A surface that mixes hydrophobic side chains with lysines and arginines poses a double problem: a binder must cover the nonpolar atoms without stripping water from charges it cannot pair. The site considered here, formed by helices and strands of the kinetochore protein SPC25 from ants (Formicidae), is such a surface.

The target sequence is: MAIEGLKCNVLDIFQSDIFQNNIKDEWISSCREFRLRVDARIEQKHLYEKDCSKKKFVYTDKISELQQEISTAKSDIDSVILQQKITDKKISNMIKSQEDVKDELEKAKARREALLLEMVDIQQEVEERKKKKISQWDAIKRACLKYKVHLDIHINLQEDKNCQFIKISFFTNNEDAKNKYFVQLSYSDNHWTVEQIEPRIKKEHFNKLSIRKDSSEHSRISDITLFLYQVRSIFLKHYMKT

The starting design, a three-helix minibinder of 73 residues, is: MSEEEDKKMLKYKSILKLLLLFIAMEASPFEISDEEFEKAIEEYKEKLREYLKSDDEEVVKFAKEILEEFGEE

Modelled complex:
Amino acid sequence: MAIEGLKCNVLDIFQSDIFQNNIKDEWISSCREFRLRVDARIEQKHLYEKDCSKKKFVYTDKISELQQEISTAKSDIDSVILQQKITDKKISNMIKSQEDVKDELEKAKARREALLLEMVDIQQEVEERKKKKISQWDAIKRACLKYKVHLDIHINLQEDKNCQFIKISFFTNNEDAKNKYFVQLSYSDNHWTVEQIEPRIKKEHFNKLSIRKDSSEHSRISDITLFLYQVRSIFLKHYMKT
Amino acid sequence: MSEEEDKKMLKYKSILKLLLLFIAMEASPFEISDEEFEKAIEEYKEKLREYLKSDDEEVVKFAKEILEEFGEE
């Protein structure tokens, strides 16, 4: 039991030395294989990290691009909001301006109505003055008939080229003397001049008249009332026959 | 005789002077203002009222007849 076990143990030890050399060679081979596996895994990890870094770079660029787009969109929105506020302010100011114009229009209408009423009152006053003037002219015409009755004279006015001509006819109530005894006078430069005396009177009677001759040989009347009275008296005394 | 002729001349002169005022207003080739026309009418009426105080009955009668045409007293 003891010695045979020892022989076997020596063979086992020899085999153990061979085994140890084989173990050493296998151990070295396993270490080399492990190193190759580790190196392959490091390479795979390196490729994986490179690929992740590439993707990270792409996504970082996309994020930056999207951030820029967001910033641009925000700026556009702010611009639109500002423009809307400006437009709303303009609308508000235009509404106020329209109300002010409407108020001015109503004031102008009220003033026009007041002026129209004033114009009607003035037109009525003008019409009343016109009627009064016509009535007074009719009274003058009737008064002229009284002058004809009381003084027996007829006055006929003629107007030519800014000159007034008057024909004063005497004895117009006497049909035999009617249109036979008259004077014709002209008015210019604020005085009356004798144009004609019908019938022509003698120089001795003419010299008694209230007239003045000027350098142009016009017979200017100094006192028209006295002149007419004198002419009438001359006609009665010297030219009319009973 | 001379005094009677002077009185008749003065009467005739006064009445004709009033007539010539009316002739000037009617005969004007240019329209006078309404104010000038009314003033002339009132002056004429005042002169007629003065003639109502005259001693000459013919002058008084004449003045009354003219004032009546204007609707006056």

Every structure and outcome below reflects a computed view of the interface, not a laboratory measurement.

The first design, M25L/P29V, is predicted to underperform the starting binder. Binder M25, in helix 1, grazes target W137 and I140, whereas leucine finds no lasting partner. The new loop valine reaches target W137, but binder F37 and I66 lose target K133 and Y147, respectively, which may outweigh that gain.

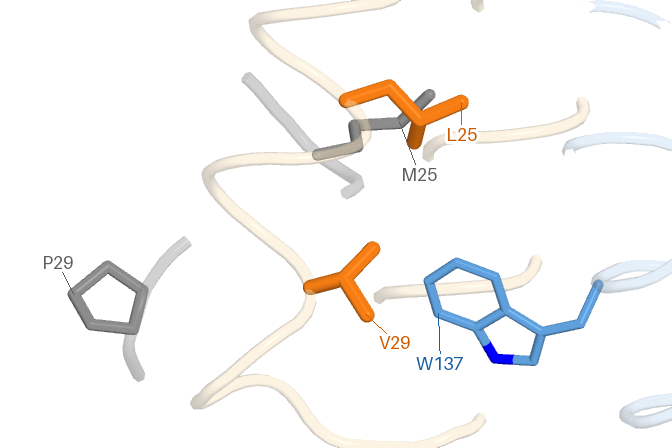
M25L/P29V near target W137, with the old binder laid onto the new pose, old side chains gray, new ones orange and target residues blue. The close-ups each come from a single predicted structure, whose polar contacts are dashed; the text counts only contacts that most of the models share.

With S28N/P29V, engagement with the target likely fades sharply. Binder S28 only brushes target Q164, and the variant cannot be placed reliably, so contacts offer no explanation. Both designs lacking P29 fare worse, hinting that proline's rigidity helps the loop, although neither isolates it.

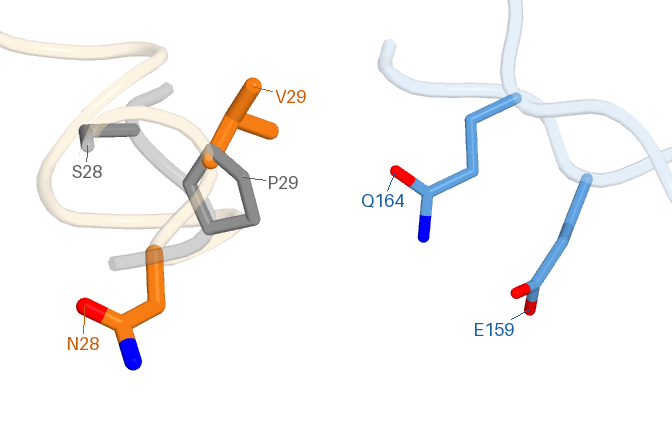
S28N/P29V beside target E159 and Q164.

For F22W/Y44L, the modelled interface binds far worse. Binder F22 originally rests against target I140, and Y44, in helix 2, hydrogen-bonds to target Y147. No dependable pose emerges; the larger indole may crowd the interface, and leucine has no hydroxyl to preserve the bond.

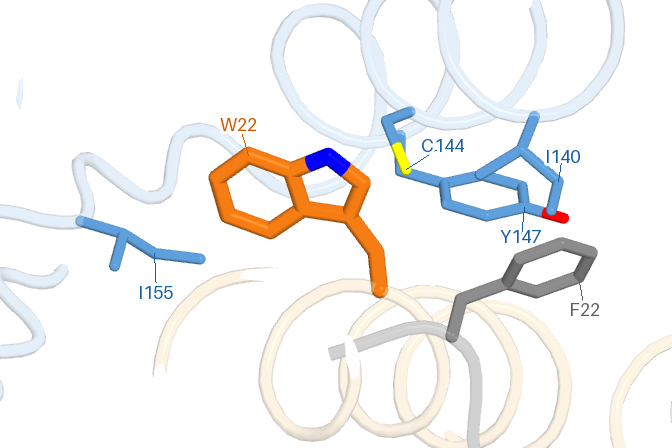
F22W among target I140, C144, Y147 and I155.

Under I15W/I66W, predicted binding is much worse. Both binder isoleucines touch target Y147, with I15 also meeting target L151 and I66, in helix 3, meeting target A143 and K146. Two tryptophans may be too bulky here, though their placement is uncertain.

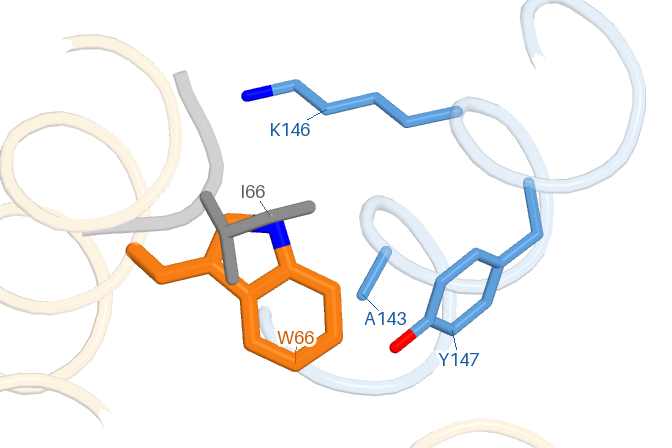
I66W beside target A143, K146 and Y147.

If E38D/F62A is introduced, the target is expected to find the binder a far looser partner. Binder E38 only skims target K132 and Q136, while F62 covers target K146, Y147 and H150. Losing that ring is the more plausible cause, but the replacements are not separated and the pose is unresolved.

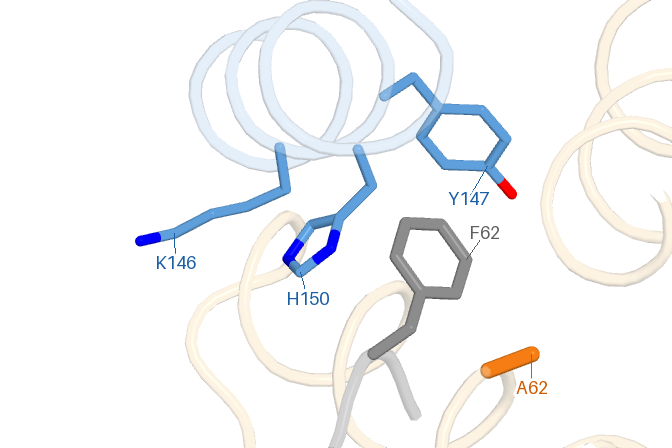
F62A, laid onto the earlier pose, with target K146, Y147 and H150.

I41Q/F70M is predicted to leave the binder much less able to bind. Binder I41 and F70 converge on target I140 and also touch target Q136 and A139, respectively. A polar amide and a flexible thioether may cover this patch poorly, although there is no trustworthy pose to show it.

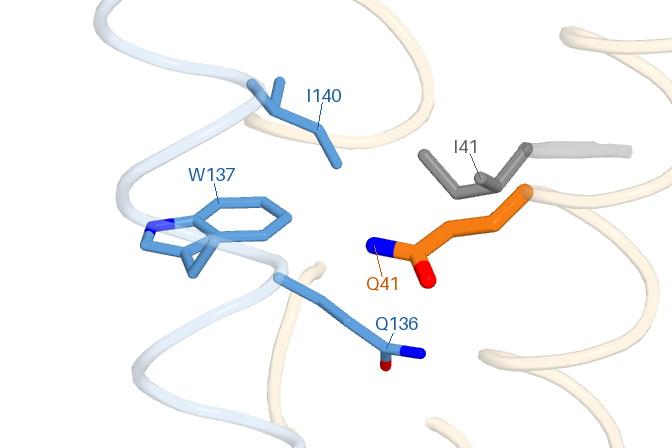
I41Q near target Q136, W137 and I140.

F62E/F70D falls far below the starting binder in the prediction, with no settled binding mode. The original rings lie against target K146, Y147 and H150 and against target A139 and I140. Carboxylates are costly to remove from water, and nearby positive charge apparently does not compensate.

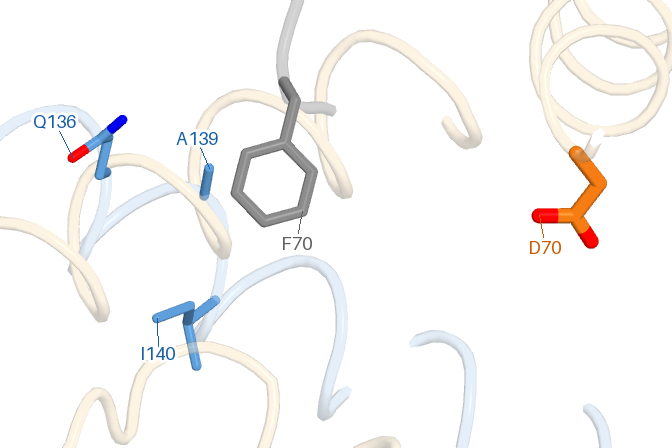
F70D, laid onto the earlier pose, with target Q136, A139 and I140.

With I15L/A27G, predicted engagement intensifies. Binder position 15 trades packing against target Y147 and L151 for a backbone hydrogen bond to Y147. Glycine loosens alanine's contact with target L157 and loses its backbone bond to target Q164, while binder I23 gains target L157 and binder I32 gains a backbone bond to target K133. A subtle reseating may explain the benefit, and this becomes the best design so far.

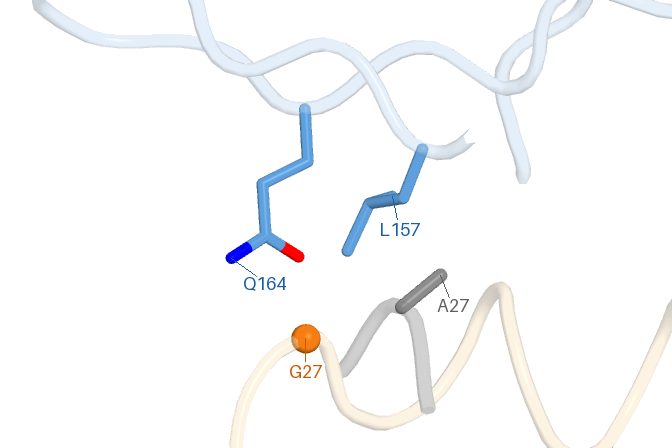
A27G beside target L157 and Q164.

For L16K/L19M, the computed interface binds far worse than this new best. Both binder leucines lean on target Y147, and L19 also meets target I140. Burying a lysine's charge is a plausible penalty, but without a credible pose or a single replacement, methionine's share is unknown.

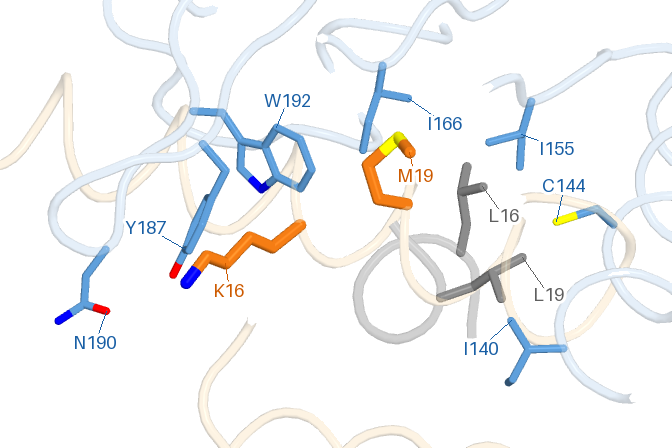
L16K/L19M, laid onto the earlier pose, with target residues including I140, C144, I155 and W192.

Under L16M/I23L, predicted binding is better. Binder M16 retains target Y147 and extends to target I153 and L228, suggesting that a longer, unbranched chain suits this hydrophobic region. Binder position 23 exchanges target I140, L157 and I166 for W137. Either replacement could contribute, and both are carried forward.

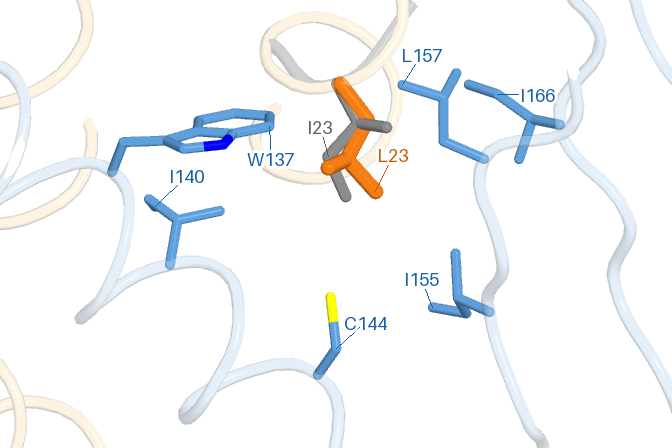
I23L among target W137, I140, L157 and I166.

If M9Y/Y44I is added, the binder is expected to be a looser partner. Binder position 9 leaves target L228 for T225, L226 and a hydrogen bond to D223. Isoleucine at 44 forfeits the tyrosine's contact with target I140 and bond to Y147, and binder D6 loses its salt bridge to target R232. These losses may outweigh the gains.

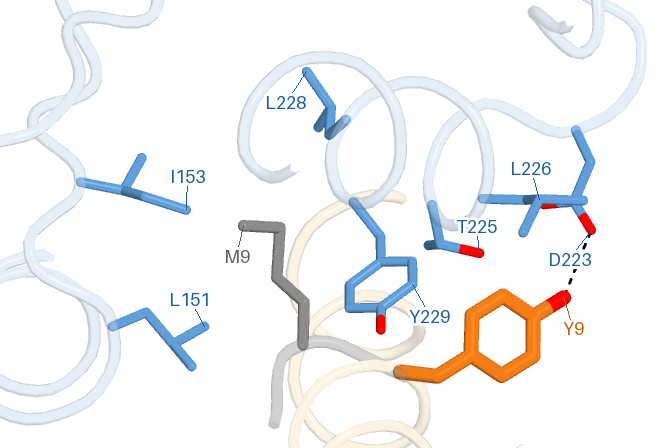
M9Y near target D223, T225, L226 and L228.

F62Y/I66A is predicted to leave the binder far less able to bind. Binder Y62 hydrogen-bonds to target H150 but no longer covers target K146 or Y147, and A66 scarcely reaches target A143 and Y147. The pose shifts, suggesting that this nonpolar packing helps hold helix 3 in place.

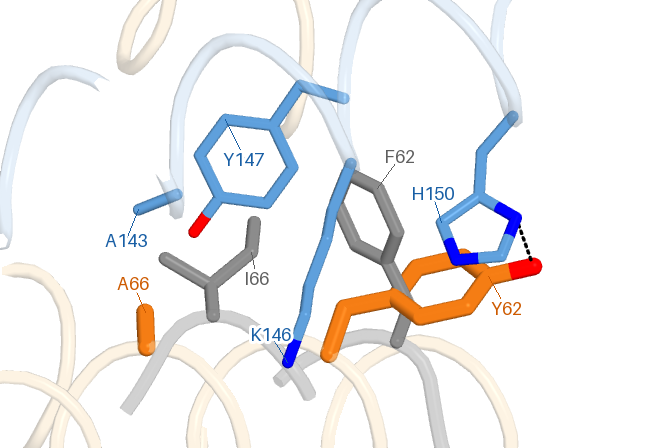
F62Y/I66A with target A143, K146, Y147 and H150.

D6E/K13F outperforms the best design so far in the prediction. Binder K13 pairs with target D223 and touches T225, whereas phenylalanine nestles among target I153, F170, T225, L228, Y229 and R232. Binder E6 keeps target Y229 but lacks the salt bridge to R232. Burial of the ring plausibly repays the lost ion pairs, and both replacements are retained.

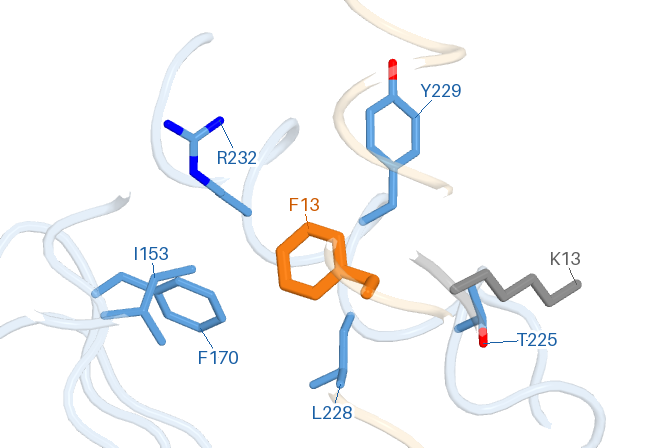
K13F, with the old binder laid onto the new pose, among target I153, F170, T225, L228, Y229 and R232.

With K17F/L20F, engagement likely fades steeply. Binder position 17 still meets target I224, and F20 adds target I155 and L228 to I168 and W192, so the local contacts do not explain the decline. Crowding is possible, since binder F13 loses target F170 and binder L21 loses target W192.

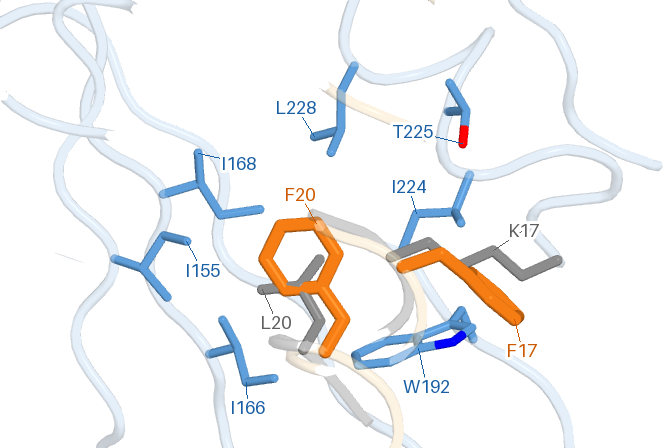
K17F/L20F near target I155, I168, W192, I224 and L228.

For F13N/M16I, the modelled interface binds worse. Binder N13 hydrogen-bonds to target T225 but abandons the ring's other partners, while I16 keeps target Y147 and exchanges I153 and I155 for L151. Both withdraw from the target's strands, probably leaving hydrophobic surface poorly covered.

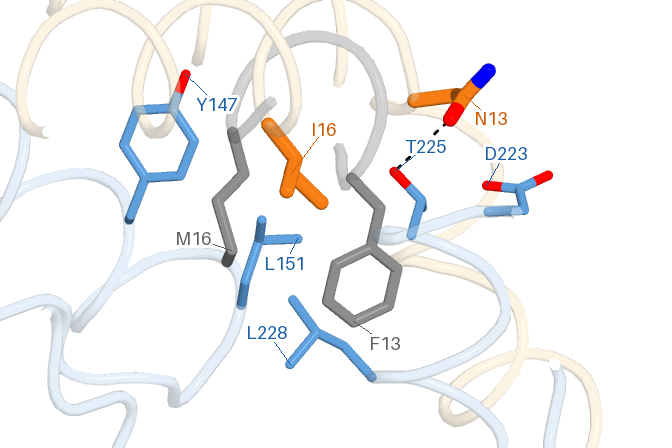
F13N/M16I, with the old binder laid onto the new pose, near target Y147, L151, T225 and L228.

Under L23S/E65V, predicted binding is worse. Binder L23 sits against target I166, which the small, polar serine hardly reaches. Valine at binder position 65 still touches target K146 but cannot reproduce glutamate's salt bridge to it or hydrogen bond to target H150. Either loss could account for the result.

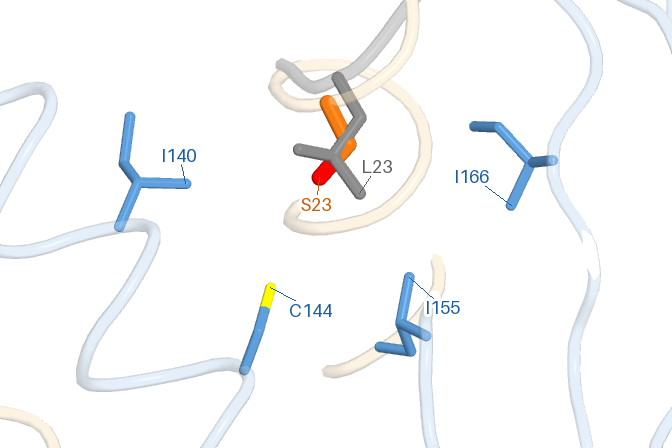
L23S among target I140, C144, I155 and I166.

The best design overall combines D6E/K13F/I15L/L16M/I23L/A27G. It is predicted to bind far better than the starting design, and its interface is modelled with confidence.

Its sequence is: MSEEEEKKMLKYFSLMKLLLLFLAMEGSPFEISDEEFEKAIEEYKEKLREYLKSDDEEVVKFAKEILEEFGEE

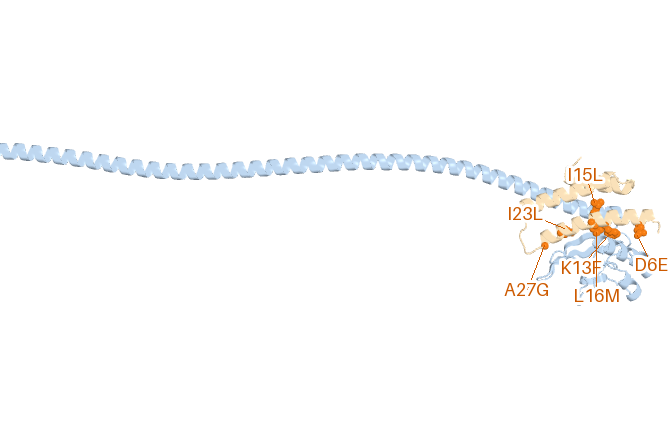
The final complex, with the target pale blue, the binder pale orange and side chains that differ from the start as orange spheres.

The predictions favor a binder whose first helix lays nonpolar side chains across the target's helices and strands. This means an aromatic ring at position 13 toward target F170 and L228, a flexible methionine at 16 toward target Y147 and I153, and leucine-sized groups at 19, 20 and 23. Binder F22, F37, I41 and F70 enclose target I140, while binder F62 and I66 cover the stretch from target A143 to H150. Acidic groups suit the margins, where binder D34, E38, E65 and E69 meet the positive charges of target K133, K132, K146 and R142, respectively.

Because the replacements come in pairs, these preferences for individual positions remain inferences. The predictions disfavor designs that put charged or polar groups on the hydrophobic face, shrink binder F62 or I66, replace binder P29 or Y44, or add bulky rings at positions 15, 20, 22 or 66, where the existing side chains may already fill the space.